# Fitting a nanobody to a helical patch on an ABM domain protein

A helical surface that mixes oily and polar side chains poses two problems at once. A binder has to cover exposed phenylalanine, valine, methionine and leucine, and also accommodate the glutamate, asparagine and serine beside them, which are costly to bury without hydrogen-bond partners. Here that surface belongs to an ABM domain-containing protein from an unclassified Nitrospirota bacterium. All the structures and changes in binding below come from computation, not experiment.

Target, possibly one domain of the full protein: MFAGFQTFECKQGKKFEMVMLWNSAILPELAKQSGCKGGLLLVDPESNKCMGIELWDDDVAASSFDTNGSFQKLAAKLTPVVTAPPERRQLQVMAQNVTQGT

Starting nanobody: QVQLVESGGGSVQAGGSLRLSCAASGSTFIILSAGWFRQAPGKEREGVAALRNSDGTTYYANSVKGRFTVSLDNAKNTVYLQMNSLKPEDTALYYCAATVTYLDPRLNEGIKIYWGQGTQVTVSA

Predicted structure:
Amino acid sequence: MFAGFQTFECKQGKKFEMVMLWNSAILPELAKQSGCKGGLLLVDPESNKCMGIELWDDDVAASSFDTNGSFQKLAAKLTPVVTAPPERRQLQVMAQNVTQGT
Amino acid sequence: QVQLVESGGGSVQAGGSLRLSCAASGSTFIILSAGWFRQAPGKEREGVAALRNSDGTTYYANSVKGRFTVSLDNAKNTVYLQMNSLKPEDTALYYCAATVTYLDPRLNEGIKIYWGQGTQVTVSA
Repeated sequence: MFAGFQTFECKQGKKFEMVMLWNSAILPELAKQSGCKGGLLLVDPESNKCMGIELWDDDVAASSFDTNGSFQKLAAKLTPVVTAPPERRQLQVMAQNVTQGT
Repeated sequence: QVQLVESGGGSVQAGGSLRLSCAASGSTFIILSAGWFRQAPGKEREGVAALRNSDGTTYYANSVKGRFTVSLDNAKNTVYLQMNSLKPEDTALYYCAATVTYLDPRLNEGIKIYWGQGTQVTVSA
């Protein structure tokens, strides 16, 4: 299993708007991606730093999300609430203890 | 388009409770997320509570956690904010916000946040 890991900063005072847009625009489109197993938005309660995590069946699925332009299209939806485009890295999941959502 | 109308604001003494309602209406839609924001005089608008409709997950500002509860009635397309243990610092104009998807895909050109006009909450010492 592979993960996409994004880092970005939320604009000052926009954390709740970020959460609303993520839930409405990002997560539904991730669910349509072939091989996607889920996603997380992490928000630091003490700063404007945010992290996005998406999980994939394999490295091909995770890489295709970037190379087919899907990541860039989704990241563009966050432009009103982020200070700069998210930076994405692809990582291998080497250990997990996460129950699949319902 | 979706229109949001808040109600339930008013004046209350510190320690009291209020329940805000936000009715969503318009073209056939499904609420994807909803939230409450507030703006005190001379301050920027701040997020208070948010809800993801797909699984009911809620989020709260630290200043209201444990005192406020956000909920959604999908049958009525109505978002609620139950406010308990109110403090003078909670005095503000409260706005409802929502994101939706329309059944007509031609109306879904970009996801945006819809806003209500606001309802005043005043908490006296």

Numbering is sequential along each chain and follows no antibody scheme. The site centres on target residues Phe16 to Ala25, with a loop from Gln12 to Lys14 alongside. Every substitution is in the nanobody, and each variant is made from and compared with the reference, the best design so far.

## 1. Arg52→Leu and Ile113→Asn

Arg52 in CDR2 hydrogen-bonds to the target's Asn23, while Ile113 in CDR3 lies against its Glu17, Met20 and Leu21. With both replaced, predicted binding is reduced, and the complex cannot be modelled reliably. Leucine cannot make the side-chain hydrogen bond and asparagine offers little hydrophobic surface, so either could be responsible.

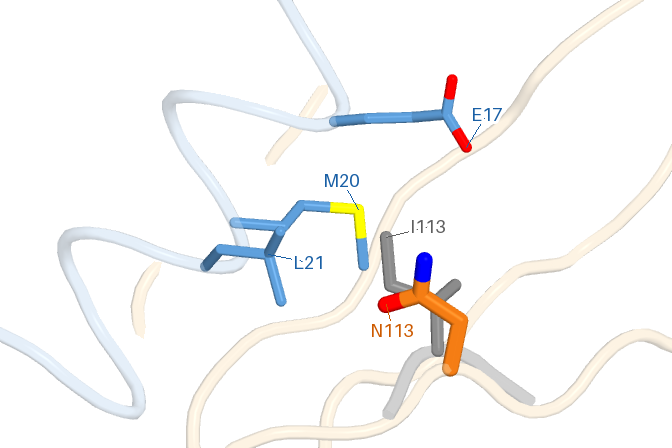
Ile113→Asn, overlaid on the earlier pose near Glu17, Met20 and Leu21, with the old side chain gray, the new one orange and target residues blue. Each close-up shows one of several predicted models, with close polar atoms joined by dashes; a bond that most other predictions lack is treated as absent in the text.

## 2. Ser33→Leu

Ser33 in CDR1 touches the target's Met20 and hydrogen-bonds to both its backbone and Ser24. The leucine variant is expected to be a weaker binder. Its placement is uncertain, but a position this close to the helix backbone probably has little room for leucine.

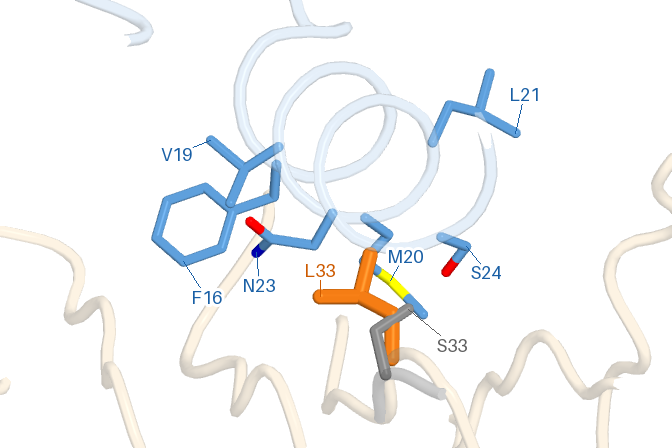
Ser33→Leu, overlaid on the earlier pose near Met20, Asn23 and Ser24.

## 3. Leu32→Tyr

Next door in CDR1, Leu32 rests on the target's Ser24. Tyrosine here reduces predicted binding and leaves no dependable model of the complex. A rigid ring may be harder to seat against the helix than leucine is.

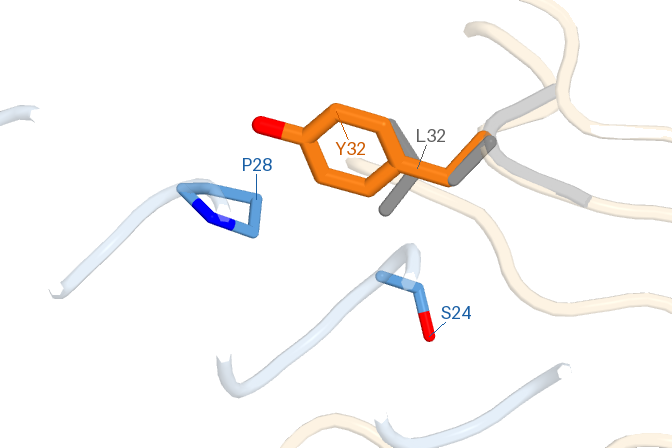
Leu32→Tyr beside the target's Ser24 and Pro28.

## 4. Ala98→Phe

Ala98 in CDR3 only grazes the target's Met20. With phenylalanine in its place, the nanobody is expected to be a weaker binder. No clear binding geometry emerges, though the ring could plausibly crowd the interface or disturb the base of the loop.

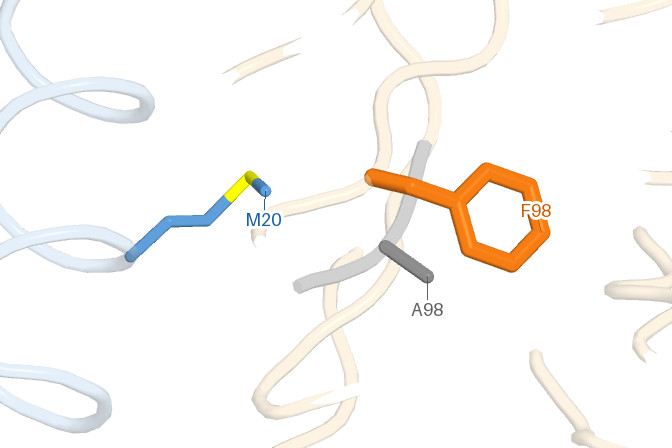
Ala98→Phe with the target's Met20.

## 5. Ile113→Thr

This time Ile113, which covers the target's Glu17, Met20 and Leu21, changes alone. Predicted binding is reduced, and the docking is uncertain. Threonine keeps the β-branch but is shorter and more polar, so it probably covers that patch poorly.

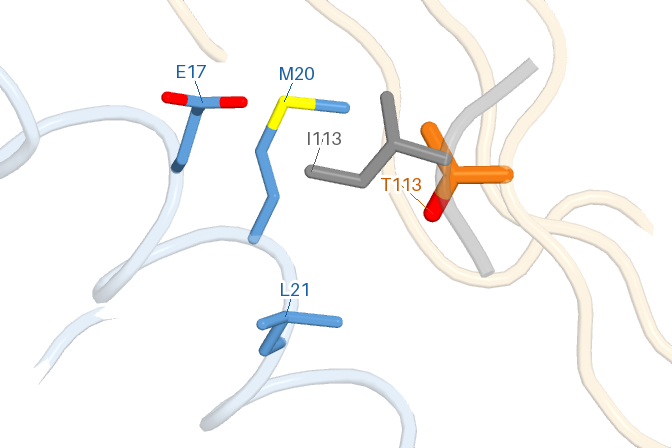
Ile113→Thr, overlaid on the earlier pose near Glu17, Met20 and Leu21.

## 6. Arg52→Gln

Glutamine replaces the arginine that touches and hydrogen-bonds to the target's Asn23. Predicted binding is essentially unchanged. Gln52 keeps both interactions, and the nanobody's Ile111 picks up a contact with the target's Ser24. The positive charge therefore seems dispensable when a polar group still reaches Asn23. The starting design remains the reference.

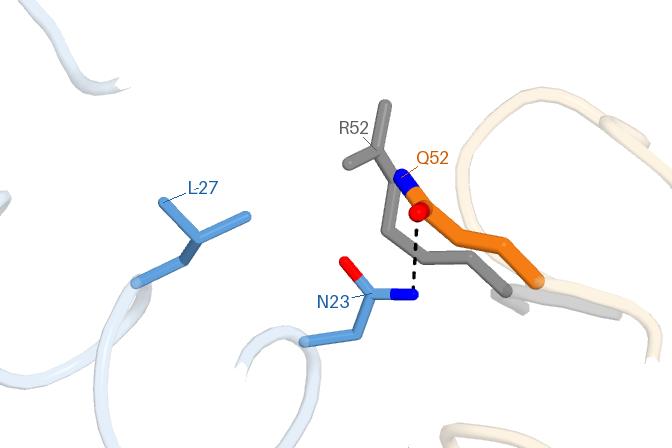
Arg52→Gln with the target's Asn23 and Leu27.

## 7. Ser33→Thr

One methyl group is added to Ser33, the hydrogen-bond partner of the target's Ser24 and Met20 backbone. This variant is expected to be a stronger binder, and it becomes the reference. Thr33 still touches Met20, although neither hydrogen bond appears in this model. The methyl may fill a small gap, but the contacts alone do not explain the gain.

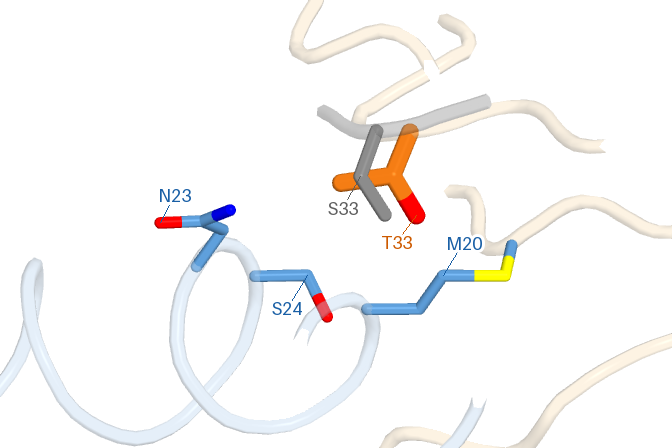
Ser33→Thr among the target's Met20, Asn23 and Ser24.

## 8. Thr99→Arg

Thr99 in CDR3 sits against the target's Ser24 and hydrogen-bonds to it. Arginine sharply reduces predicted binding, and the nanobody can no longer be placed with confidence. A long, charged side chain is probably too much for a spot where a short one already reaches the helix.

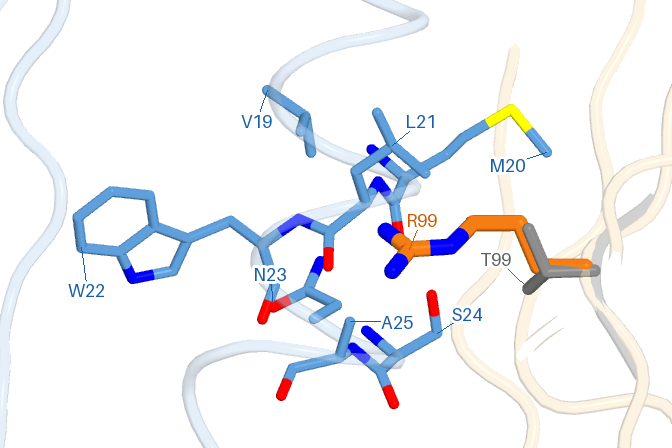
Thr99→Arg, overlaid on the earlier pose beside target residues Val19 to Ala25.

## 9. Leu32→Trp

Tryptophan takes over from the leucine that leans on the target's Ser24. The result is expected to be a much weaker binder. Yet Trp32 touches both Ser24 and Pro28 and hydrogen-bonds to the backbone of Asn23. These extra contacts do not account for the loss; as with tyrosine, accommodating the ring may cost more than it returns.

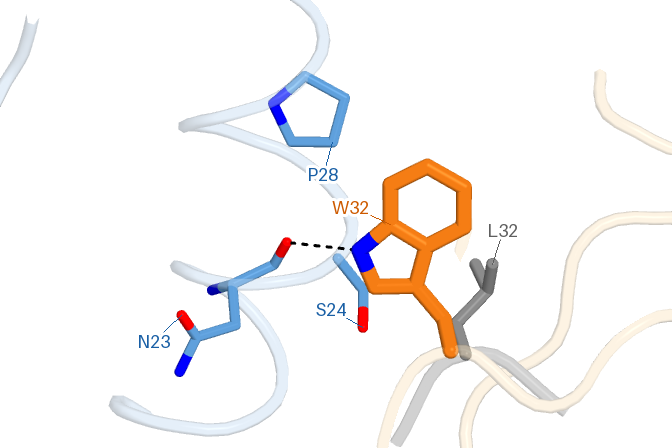
Leu32→Trp with the target's Asn23, Ser24 and Pro28.

## 10. Thr33→Arg

Thr33, in contact with the target's Met20, becomes arginine. Predicted binding is greatly reduced, with no trustworthy arrangement of the two proteins. Together with the leucine result, this suggests a tight space, where burying a charge would add a further penalty.

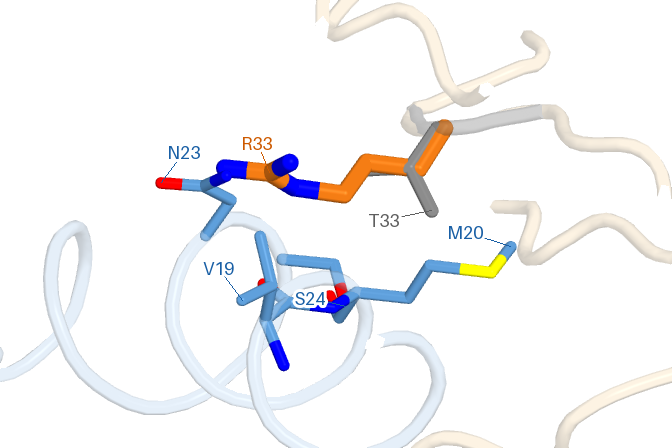
Thr33→Arg, overlaid on the earlier pose near Val19, Met20, Asn23 and Ser24.

## 11. Tyr59→Arg and Ile113→Leu

Tyr59 in CDR2 lies on the target's Val19, and Ile113 spans its Glu17, Met20 and Leu21. Changing both leaves predicted binding about the same, so neither substitution is kept.

Arg59 just brushes Phe16, while Leu113 retains Glu17 and Leu21 but loses Met20. The nanobody's Ala97 also loses Met20, and its Thr33 gains Ser24. Both substitutions may be tolerated, or one may offset the other.

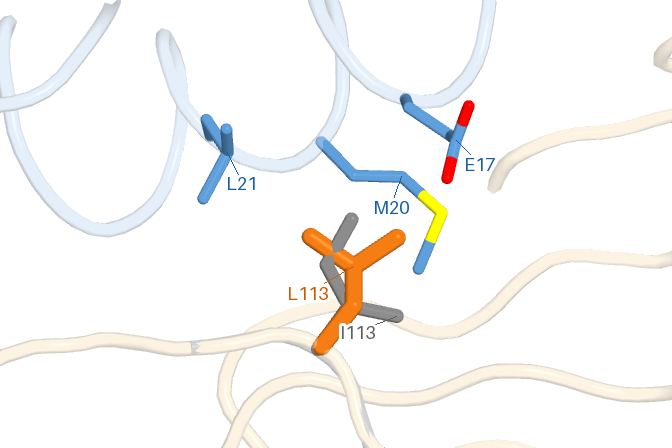
Ile113→Leu with the target's Glu17, Met20 and Leu21.

## 12. Tyr59→Gln

Now Tyr59 alone is replaced, removing the ring that lies against the target's Val19. Predicted binding is improved, and this variant, carrying Thr33 and Gln59, is the new reference. Gln59 only skims Phe16 and Val19, so added contact is not the explanation. Perhaps a slimmer, flexible side chain lets the neighbouring surfaces settle better.

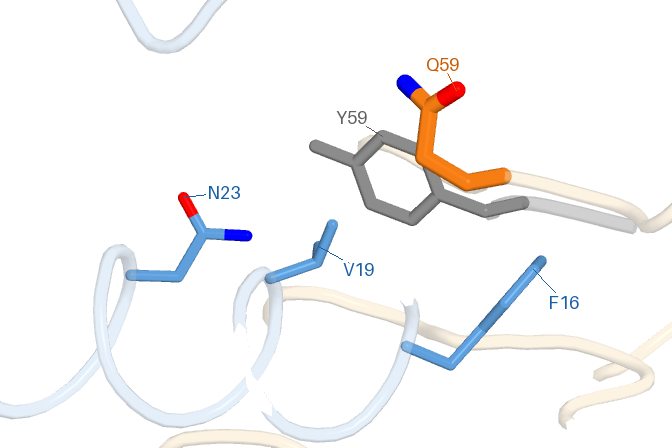
Tyr59→Gln near the target's Phe16, Val19 and Asn23.

## 13. Thr99→His

Histidine replaces Thr99, which touches and hydrogen-bonds to the target's Ser24. This variant is expected to be a weaker binder.

His99 keeps the hydrogen bond and also reaches Met20 and Leu21, while the nanobody's Ala50 gains Met20 and Gln59 closes on Val19. However, Thr33 and Ala97 both lose Met20, and Ile113 loses Glu17. The larger side chain seems to win its contacts at its neighbours' expense.

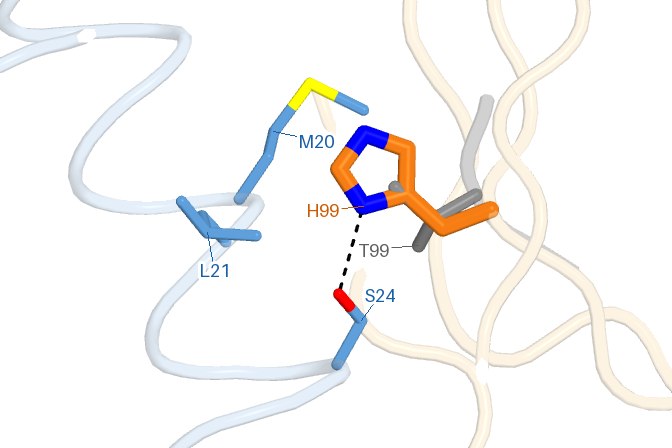
Thr99→His with the target's Met20, Leu21 and Ser24.

## 14. Ile111→Glu and Ile113→Arg

Two CDR3 isoleucines become charged: Ile111, which in this reference touches the target's Ser24 and Ala25, and Ile113, over Glu17, Met20 and Leu21. Predicted binding is drastically reduced, and the model of the complex is unreliable. Arginine might in principle pair with Glu17, but putting two charges on a largely nonpolar patch probably outweighs that. Their separate effects are unknown.

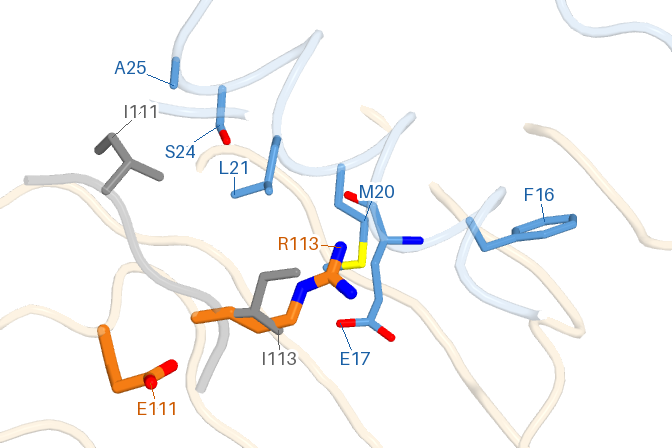
Ile111→Glu and Ile113→Arg, overlaid on the earlier pose near Glu17, Met20, Leu21, Ser24 and Ala25.

## 15. Thr33→Leu and Arg52→Leu

In the current reference, Thr33 touches the target's Met20, Asn23 and Ser24, and Arg52 hydrogen-bonds to Asn23. The double leucine variant is expected to be a far weaker binder, and its orientation is unresolved. Leu33 was already unfavourable alone, and Leu52 would deprive Asn23 of a polar partner, though that substitution is never tested by itself.

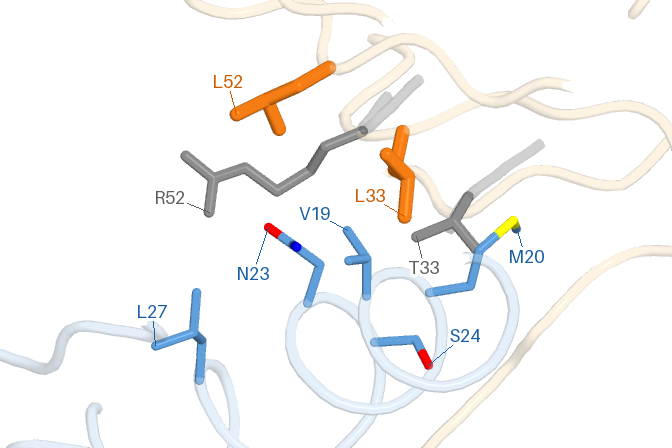
Thr33→Leu and Arg52→Leu near the target's Met20, Asn23 and Ser24.

## 16. Ile113→Val

Valine trims one carbon from the isoleucine covering the target's Glu17, Met20 and Leu21. Predicted binding is steeply reduced, with no well-defined complex to inspect. Since valine is still hydrophobic, reach appears to matter here, as the threonine variant also suggests. The size of the loss is nonetheless hard to explain.

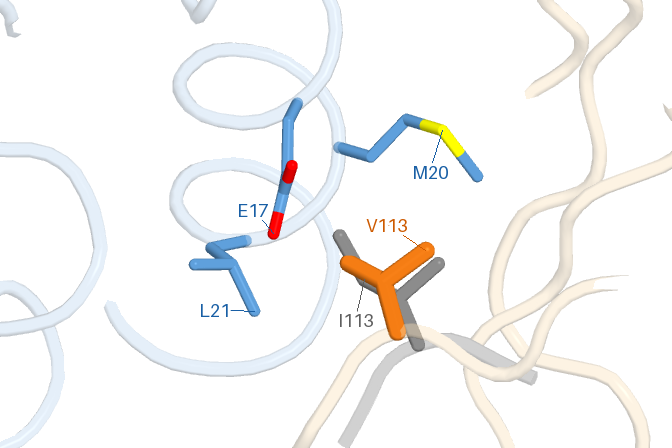
Ile113→Val with the target's Glu17, Met20 and Leu21.

## 17. Leu32→Ile and Ile113→Leu

Both residues change to their isomers, Leu32 at the target's Ser24 and Ile113 at Glu17, Met20 and Leu21. The variant is expected to be a weaker binder.

Ile32 still meets Ser24, but Leu113 loses Leu21, and the nanobody's Ala97 loses Met20. In both variants containing Leu113, it covers only part of isoleucine's patch. Branching may therefore matter, although Ile32 could equally be responsible here.

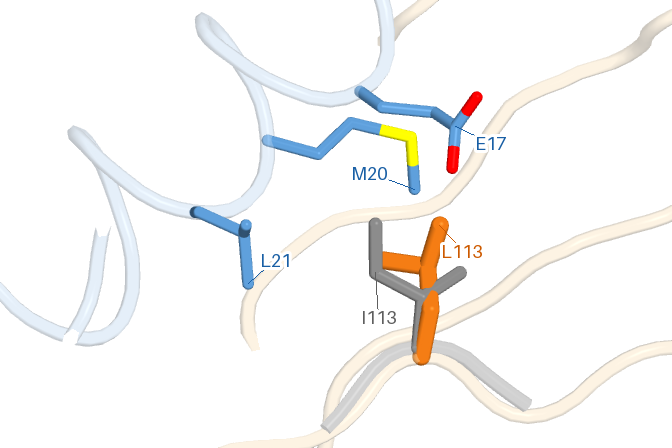
Ile113→Leu against the target's Glu17, Met20 and Leu21.

## 18. Ala50→Thr and Gln59→Met

In CDR2, Ala50 touches the target's Phe16, and Gln59 lightly brushes Phe16 and Val19. Together the substitutions improve predicted binding, and both are kept.

Thr50 now reaches Met20 as well as Phe16, and Met59 rests against both Phe16 and Val19. Modest additions of nonpolar surface seem to fill out this hydrophobic corner, though neither substitution can be credited alone.

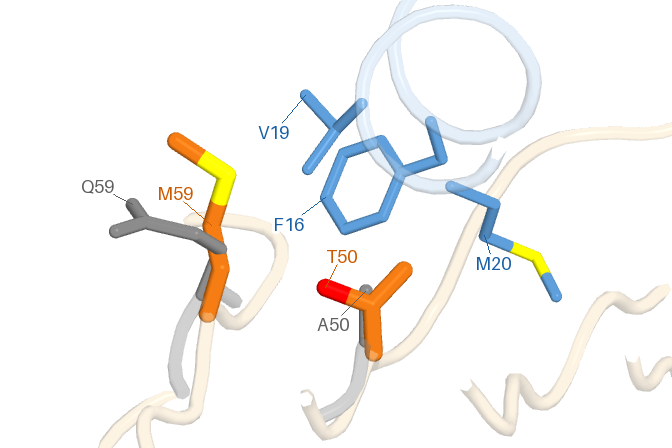
Ala50→Thr and Gln59→Met with the target's Phe16, Val19 and Met20.

## The resulting design

The best design overall is variant 18, which differs from the start by Ser33→Thr, Ala50→Thr and Tyr59→Met. It is expected to be a much stronger binder than the starting nanobody, although confidence in its modelled interface is only moderate.

Final nanobody: QVQLVESGGGSVQAGGSLRLSCAASGSTFIILTAGWFRQAPGKEREGVATLRNSDGTTMYANSVKGRFTVSLDNAKNTVYLQMNSLKPEDTALYYCAATVTYLDPRLNEGIKIYWGQGTQVTVSA

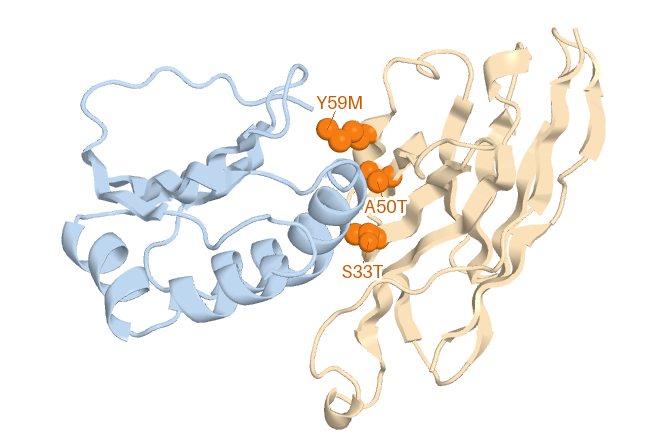
The whole final complex, with the target pale blue, the nanobody pale orange and the side chains that differ from the start as orange spheres.

## What this target wants from a binder

The predictions favour a close, largely nonpolar fit around the target's Met20, which is surrounded by the nanobody's Thr33, Phe37, Thr50, Ala97 and Ile113. Position 113 does best with the full length of isoleucine, spanning Glu17, Met20 and Leu21; leucine is tolerated in one pairing, while shorter side chains fare poorly. Over Phe16 and Val19, the favoured combination is a small threonine at 50 and a flexible methionine at 59.

At the polar part of the helix, the models favour threonine at 33 and 99, leucine at 32, and arginine or glutamine at 52 to hydrogen-bond with the target's Asn23. The nanobody's Ile111 covers Ala25, and its framework Phe37 and Trp115, never varied, lie against Glu17. Framework Arg45 sits near the target's Lys14, a possible repulsion that remains untested.

The predictions argue against aromatic rings at 32 and 98, bulky side chains at 33 and 99, and charging 111 and 113 together. On this helix they favour small adjustments that preserve the neighbouring contacts over large side chains that add contacts of their own.